# Substitutions in a minibinder against a Thiothrix DUF4258 protein

The target was the DUF4258 domain-containing protein from Thiothrix.

Target sequence: MISKRFNKPVVLTYHAAEQMAERQIDEETLADLIESGDVKYKDEQHLWIYKSYPVRQDNMICAAAIERNNLIIKTVMINWELSDEH

Starting binder sequence: QLADTVKVEFDKEQKLFIVSINGELVFVLDVEALSEELGERGKGVKSSQGKLFLSREKTDEYTLYIFELPKGYRAYVYKYKDSYELVVEKVQ

All structures were computed, and every effect on binding reflects a model's assessment of the interface, not a measurement.

## The binder's second strand and nearby loop

The first mutant combined Leu16Val and Ile18Val in the binder's second strand. Leu16 had grazed the target's Thr13 and Ile66, and Ile18 its Arg68 and Ile72. The modelled interface deteriorated sharply, so the starting design remained the incumbent. The binder could not be placed reliably, but the shorter side chains may have left a hydrophobic patch underfilled.

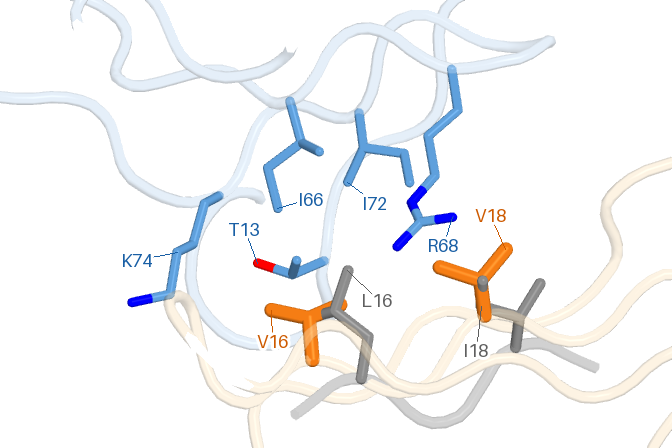
Leu16Val and Ile18Val, with old side chains in gray, new ones in orange, and target Thr13, Ile66, Arg68, Ile72 and Lys74 in blue. Only one of the repeated predictions is pictured each time, with dashes for its possible hydrogen bonds; the text goes by what most predictions agree on, which may be fewer bonds.

Gln14Asp and Ser48Pro altered two binder loops. Gln14 had hydrogen-bonded to target His46 and rested against both it and Ile66, while Ser48 had a backbone hydrogen bond with target Glu27. This mutant came out far ahead in the prediction and became the incumbent, carrying both substitutions forward. Asp14 kept the glutamine's contacts and formed a salt bridge to target Arg68, which lost its bridge to binder Glu9. Pro48 lay against target Glu27, and binder Glu13 now sat near the like-charged target Asp43. The new charge pairing, a stiffer loop, or both could explain the gain.

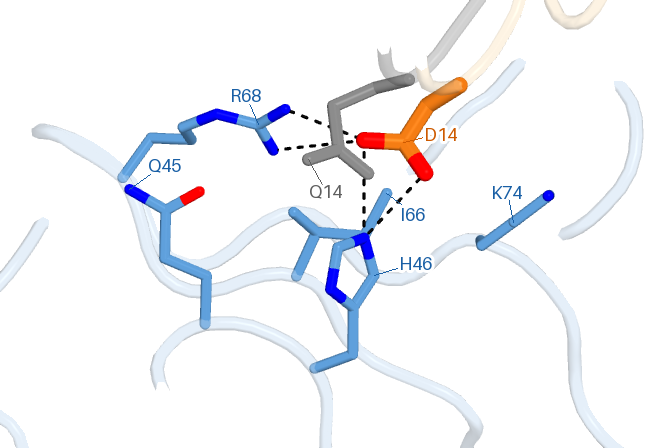
Gln14Asp among target Gln45, His46, Ile66, Arg68 and Lys74.

## Around target Tyr14 and His15

Val28Ser, in the binder's third strand, was paired with Phe53Tyr in the fourth. Val28 had contacted target Val11 and Thr13 and shared a backbone hydrogen bond with Tyr14, against which binder Phe53 packed. The calculation strongly disfavored the pair. Ser28 retained the backbone bond and Thr13 but lost Val11. Binder Tyr53 and Leu38 left Tyr14, while Leu54 met it. A small polar serine was probably a poor replacement for a hydrophobic side chain suited to a strand.

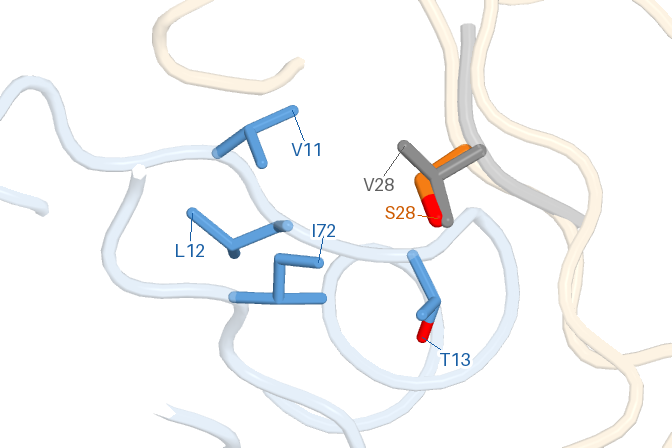
Val28Ser beside target Val11, Leu12, Thr13 and Ile72.

Val28His replaced the same valine, alongside Leu52Val at a fourth-strand residue that had leaned on target Tyr14. By the model, this mutant was much less likely to bind than the incumbent. No trustworthy arrangement of the complex emerged, so contacts could not show whether the bulkier, more polar histidine or the shortened residue 52 was responsible.

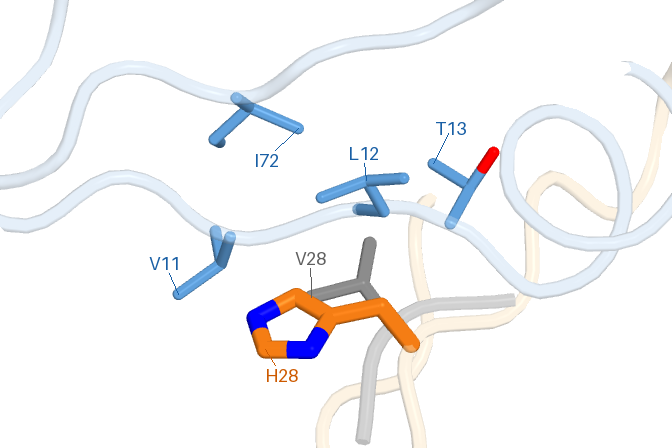
Val28His with target Val11, Leu12, Thr13 and Ile72.

Lys43Arg changed a binder loop residue with no consistent target partner, and Phe53Val removed the ring that met target Tyr14. The prediction hardly moved, and the incumbent stayed. Arg43 only brushed Tyr14, and Val53 made no lasting contact, suggesting that the Phe53 ring was dispensable here.

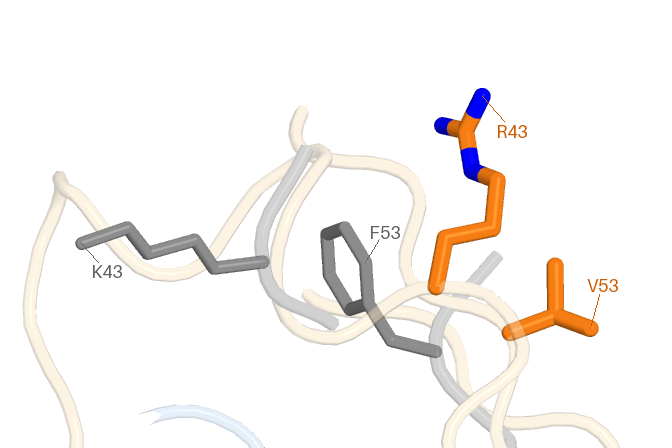
Lys43Arg and Phe53Val, with the old binder overlaid on the new pose and no target residue near enough to draw.

Phe27Tyr came with Ala33Thr. On the binder's third strand, Phe27 had lightly touched target Tyr14, and the loop residue Ala33 had sat against target His15. The mutant fell far behind in the prediction. Thr33 still met His15, Tyr27 had no stable partner, and binder Glu13 moved away from target Asp43. These modest shifts did not explain so large a loss.

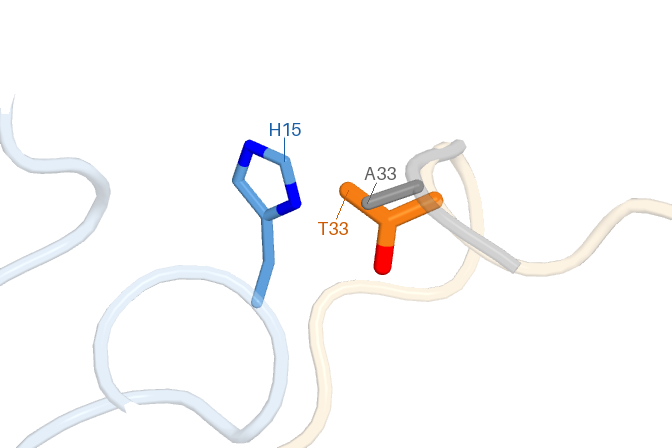
Ala33Thr next to target His15.

Val28Ala trimmed the binder side chain facing target Val11 and Thr13. It was joined by Val45Leu, at a loop residue that had packed against target Tyr14, Ala17 and Glu18 and made a backbone hydrogen bond with Tyr14. Together they were predicted to destabilize the complex. Ala28 lost Val11 while keeping its other contacts, and Leu45 retained only the packing against Tyr14. Poorer surface fit at either site could have been the cause.

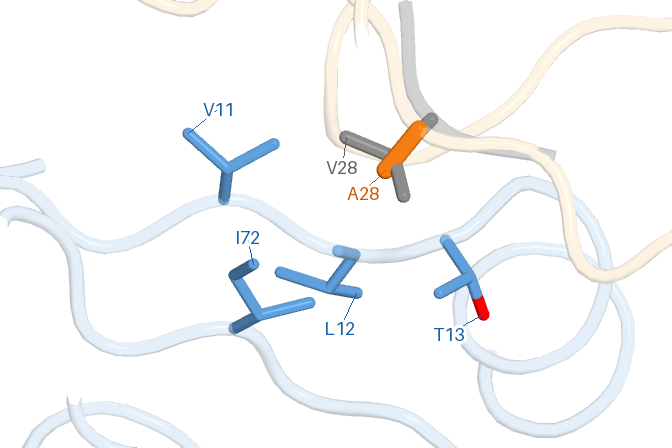
Val28Ala facing target Val11, Leu12, Thr13 and Ile72.

## Polar and charged surroundings

Glu13Phe removed the binder's negative charge near target Asp43, while Leu38Ala shortened a loop residue that had contacted target Tyr14. The calculation rated this mutant about level with the incumbent, and neither substitution was kept. Phe13 settled against target His46, Ala38 just reached target Glu18, and binder Val45 stopped packing against Tyr14. Relief of charge repulsion may have offset the lost packing, or neither mattered much.

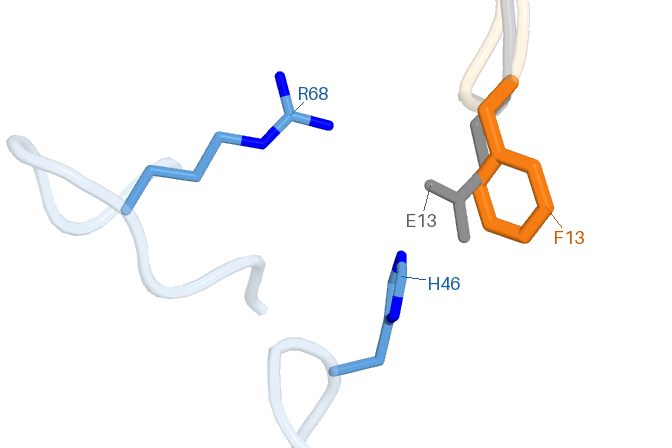
Glu13Phe near target His46 and Arg68.

Asp30Asn neutralized a third-strand binder residue at the fringe of target Lys74, and Lys43Arg again replaced the unengaged loop lysine. The modelled interface deteriorated. Asn30 remained in faint contact with Lys74, Arg43 found no regular partner, and binder Leu38 came off target Tyr14. Because Lys43Arg had appeared in a neutral mutant, weaker electrostatic attraction to Lys74 was the likelier explanation, though Asp30Asn was never tested alone.

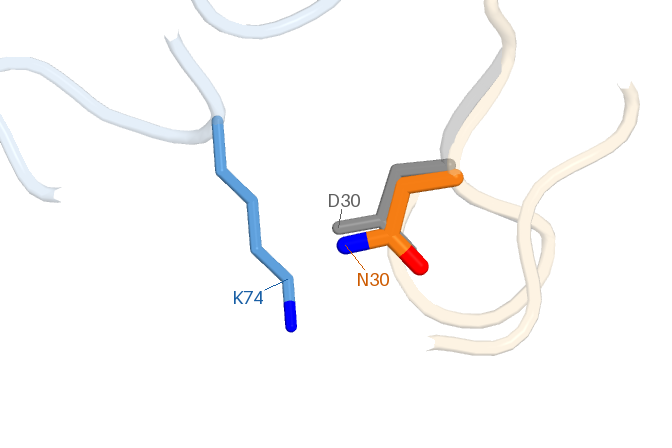
Asp30Asn beside target Lys74.

Ala33Ile and Phe53Lys replaced binder residues that had rested on target His15 and Tyr14, respectively. The pair was disfavored by the calculation. Ile33 maintained the His15 contact, Lys53 did not engage the target, and binder Leu54 came against Tyr14. Like threonine, isoleucine branches next to the backbone, which might sit badly in this loop, although the new charge at 53 could also have contributed.

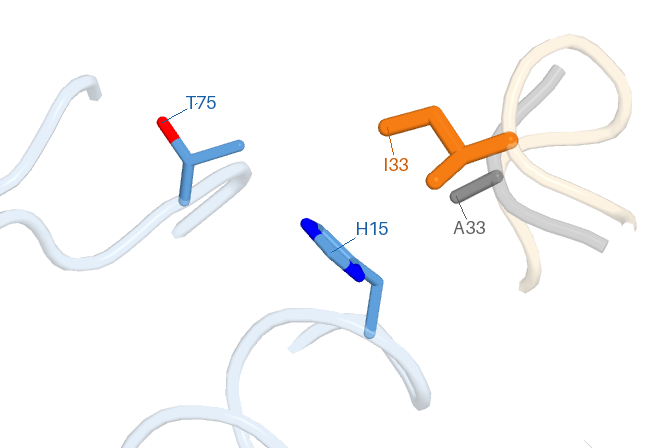
Ala33Ile with target His15 and Thr75.

## The patch at target Val11 and Ile72

Val28Ile slightly enlarged the binder side chain over target Val11 and Thr13, and Pro48Lys replaced the proline lying against target Glu27. Predicted binding was essentially unchanged, leaving the incumbent in place. Ile28 preserved all the valine's contacts, whereas Lys48 held none. Binder Phe27 gained packing with target Tyr14, and binder Leu25 lost target Asn70. Isoleucine was probably tolerated because it shares valine's hydrophobic, beta-branched character.

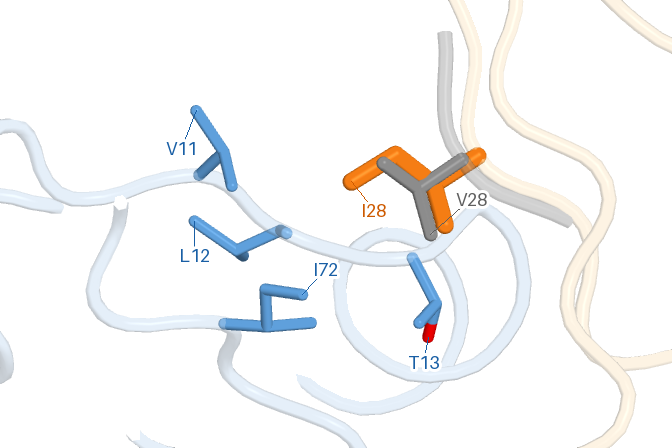
Val28Ile against target Val11, Leu12, Thr13 and Ile72.

Leu25Pro was combined with Phe53Asp. Leu25, in the binder's third strand, had covered target Val11 and Asn70, and Phe53 had touched target Tyr14. By the model, the mutant was about as likely to bind as the incumbent, which was retained. Pro25 contacted only Val11, and Asp53 had no persistent partner. This again suggested that an aromatic ring at 53 contributed little.

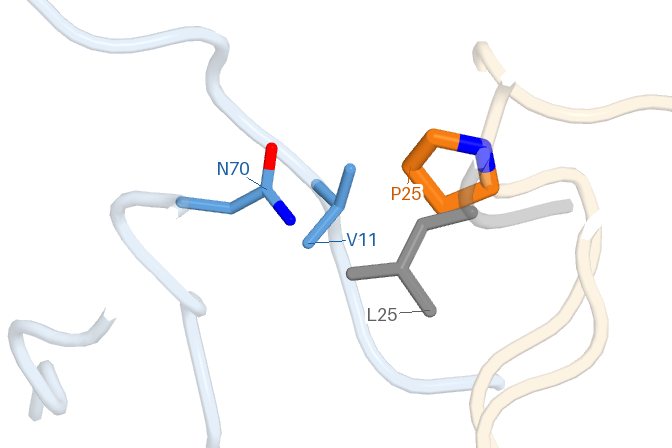
Leu25Pro by target Val11 and Asn70.

Leu25Arg put a charge at that same site, while Phe67Tyr added a hydroxyl to a fifth-strand binder ring that abutted target Tyr14. The mutant came out behind in the prediction. Arg25 hydrogen-bonded to target Asn70 but gave up Val11, and Tyr67 stayed on Tyr14. Among other shifts, binder Asp14 lost packing with target His46 and binder Leu38 with Tyr14, while binder Phe27 and Ser47 reached target Tyr14 and Ala17, respectively. The polar contact may not have repaid the loss of nonpolar cover on Val11.

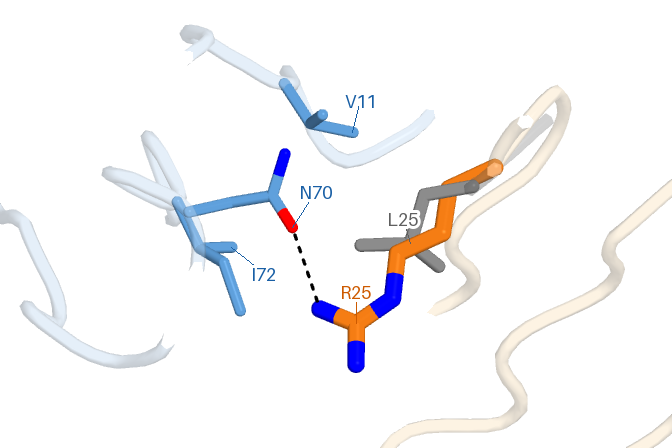
Leu25Arg near target Val11, Asn70 and Ile72.

Leu16Phe enlarged a binder residue that, in the incumbent, lay against target Ile72. Its companion, Lys46Arg, changed a loop residue without a regular target contact. These substitutions were predicted to destabilize the complex. Phe16 exchanged Ile72 for target Thr13, Ile66 and Lys74, and Arg46 remained unengaged. The rigid ring may have fitted less well than leucine despite its wider reach.

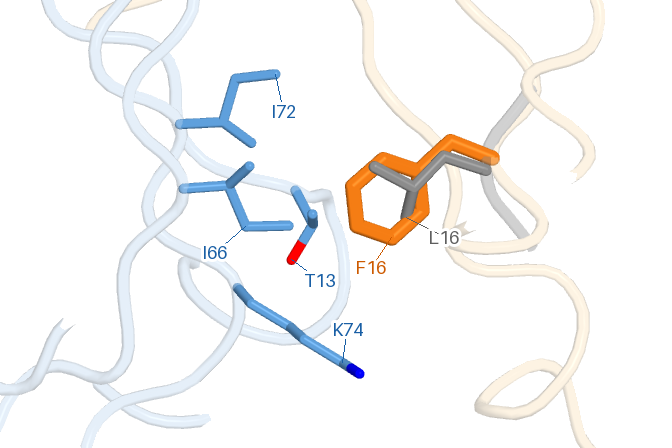
Leu16Phe among target Thr13, Ile66, Ile72 and Lys74.

Leu25Tyr replaced the binder leucine over target Val11 and Asn70, and Lys51Val replaced a loop lysine that had no settled contact. The modelled interface improved greatly, and both substitutions passed into the new incumbent. Tyr25 kept Val11 and Asn70 and extended to target Ile72, while Val51 packed against target Tyr14. Binder Val45 shifted its packing from Tyr14 to target Ala21, and binder Phe53 gained a backbone hydrogen bond with Tyr14. Better burial of both hydrophobic areas was a plausible reason, but the two contributions could not be separated.

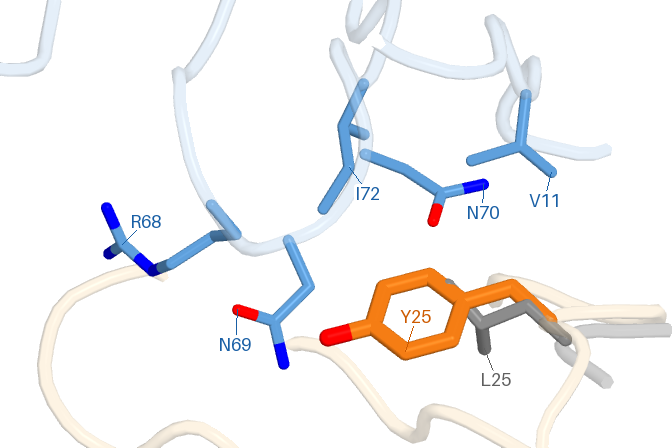
Leu25Tyr with target Val11, Arg68, Asn69, Asn70 and Ile72.

## Binder loops and central strands

Ala33Tyr and Arg41Asn both lay in binder loops. Ala33 had touched target His15, and Arg41 had formed salt bridges with Glu18 and Glu22 on a target helix. The calculation showed no real preference, so the incumbent stood. Tyr33 reached target Thr75 as well as His15, while Asn41 lost hold of the target. The added packing may have compensated, or the salt bridges may have been worth little, as is common on protein surfaces.

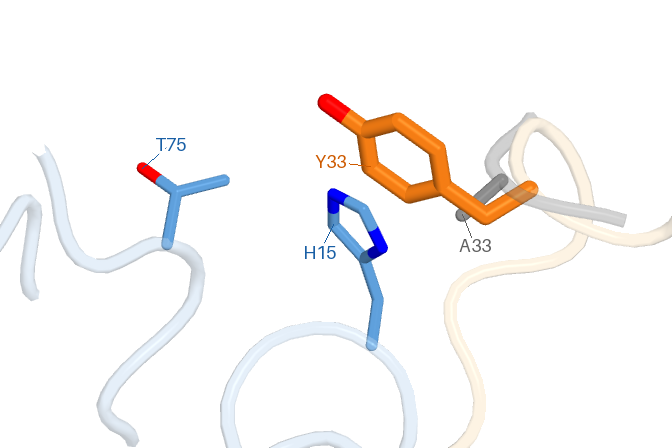
Ala33Tyr alongside target His15 and Thr75.

Leu16Val was then paired with the loop substitution Gln49Tyr. Binder Leu16 had been in contact with target Ile72, and Gln49 with target Val11. The mutant was far less likely to bind, by the model. Tyr49 hydrogen-bonded to the backbone of target Val10 and Leu12 and packed against Val11 and Leu12, but Val16 made no dependable contact. Binder Glu13 and Asp14 lost their salt bridges to target Arg68, and binder Phe53 its backbone bond with Tyr14, although Asp14 gained one with target Lys74. Both mutants containing Leu16Val had fared badly, hinting that leucine's length mattered.

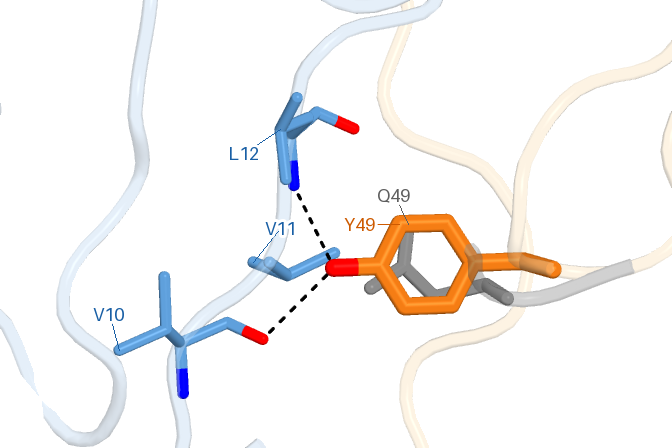
Gln49Tyr beside target Val10, Val11 and Leu12.

Ile18Phe and Val28Trp introduced aromatic rings into the binder's second and third strands. Ile18 had skimmed target Ile72, and Val28 had held target Val11, Thr13 and the Tyr14 backbone. This mutant finished far behind the incumbent in the prediction. Trp28 kept those contacts, Phe18 pressed on Ile72, and binder Asp30 met target Lys74. However, binder Leu16 lost Ile72, Tyr25 lost Val11, and Glu13 lost its bridge to target Arg68. The large rings probably displaced neighbors that had fitted well.

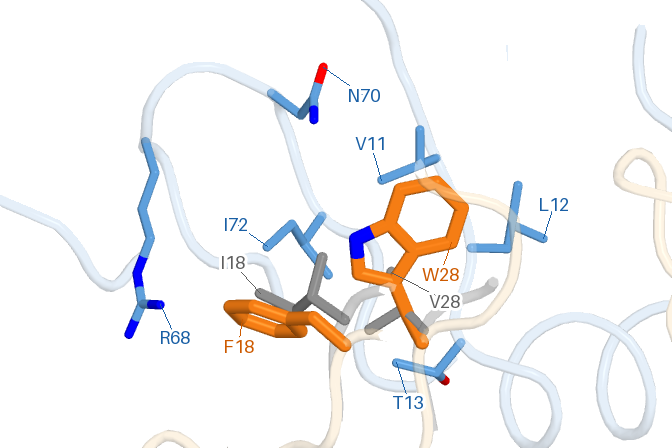
Val28Trp and Ile18Phe with target Val11, Leu12, Thr13, Arg68, Asn70 and Ile72.

Ala33Ser and Val51Ala changed the binder loop residues resting on target His15 and Tyr14, respectively. The modelled interface was about as good as before, and neither substitution was adopted. Both new residues kept those partners. Binder Phe27 and Ser47 also met Tyr14, and Gln49 hydrogen-bonded to the backbone of target Leu12, while Tyr25 lost target Ile72 and Val28 lost target Val11. Small side chains appeared sufficient at both sites, perhaps because their neighbors could adjust.

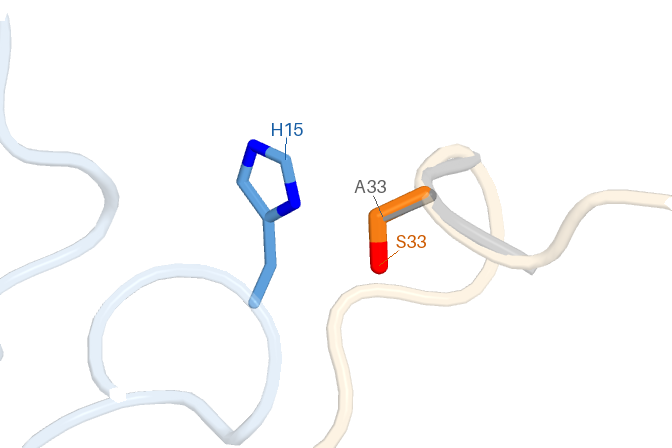
Ala33Ser at target His15.

## The interface as a whole

The best design carried Gln14Asp, Leu25Tyr, Ser48Pro and Lys51Val. It came out far ahead of the start in the prediction, with a confidently modelled interface.

Final binder sequence: QLADTVKVEFDKEDKLFIVSINGEYVFVLDVEALSEELGERGKGVKSPQGVLFLSREKTDEYTLYIFELPKGYRAYVYKYKDSYELVVEKVQ

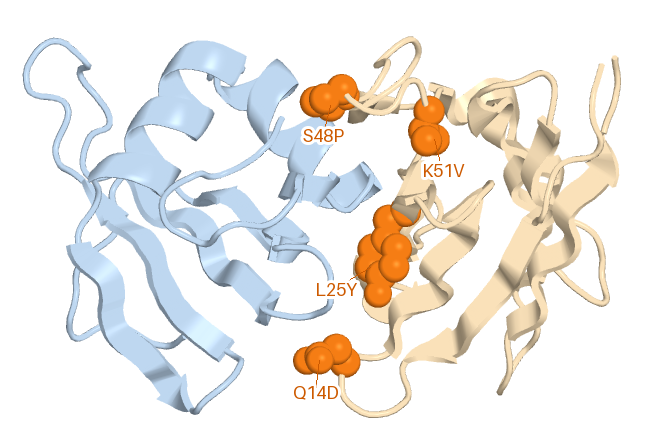
The whole final complex, with the target in pale blue, the binder in pale orange, and side chains that differ from the start as orange spheres.

The predictions favored a binder strand hydrogen-bonded to the backbone of target Tyr14, with closely fitted hydrophobic side chains over target Val11, Thr13 and Ile72. On the binder, that meant valine or isoleucine at 28, leucine at 16 and tyrosine at 25. They also favored nonpolar cover for the target's helical surface, supplied by binder Val51 and Phe67 at Tyr14, Val45 at Ala17, Glu18 and Ala21, and Pro48 at Glu27. Near target Arg68 and His46 the preference was for aspartate at binder 14, with Asp11 and Glu13 also pairing with the arginine.

Binder positions 13, 41, 48 and 53 each accepted a very different side chain with little predicted change, and alanine could stand in at 51. The calculation disfavored mutants with small, polar or bulky aromatic residues at 28, valine or phenylalanine at 16 or 18, arginine at 25, beta-branched residues at 33, or asparagine in place of Asp30. Because substitutions were always tested in pairs, these preferences remain inferences. Overall, the predictions favored adding hydrophobic cover and complementary charge while leaving the central strand packing intact.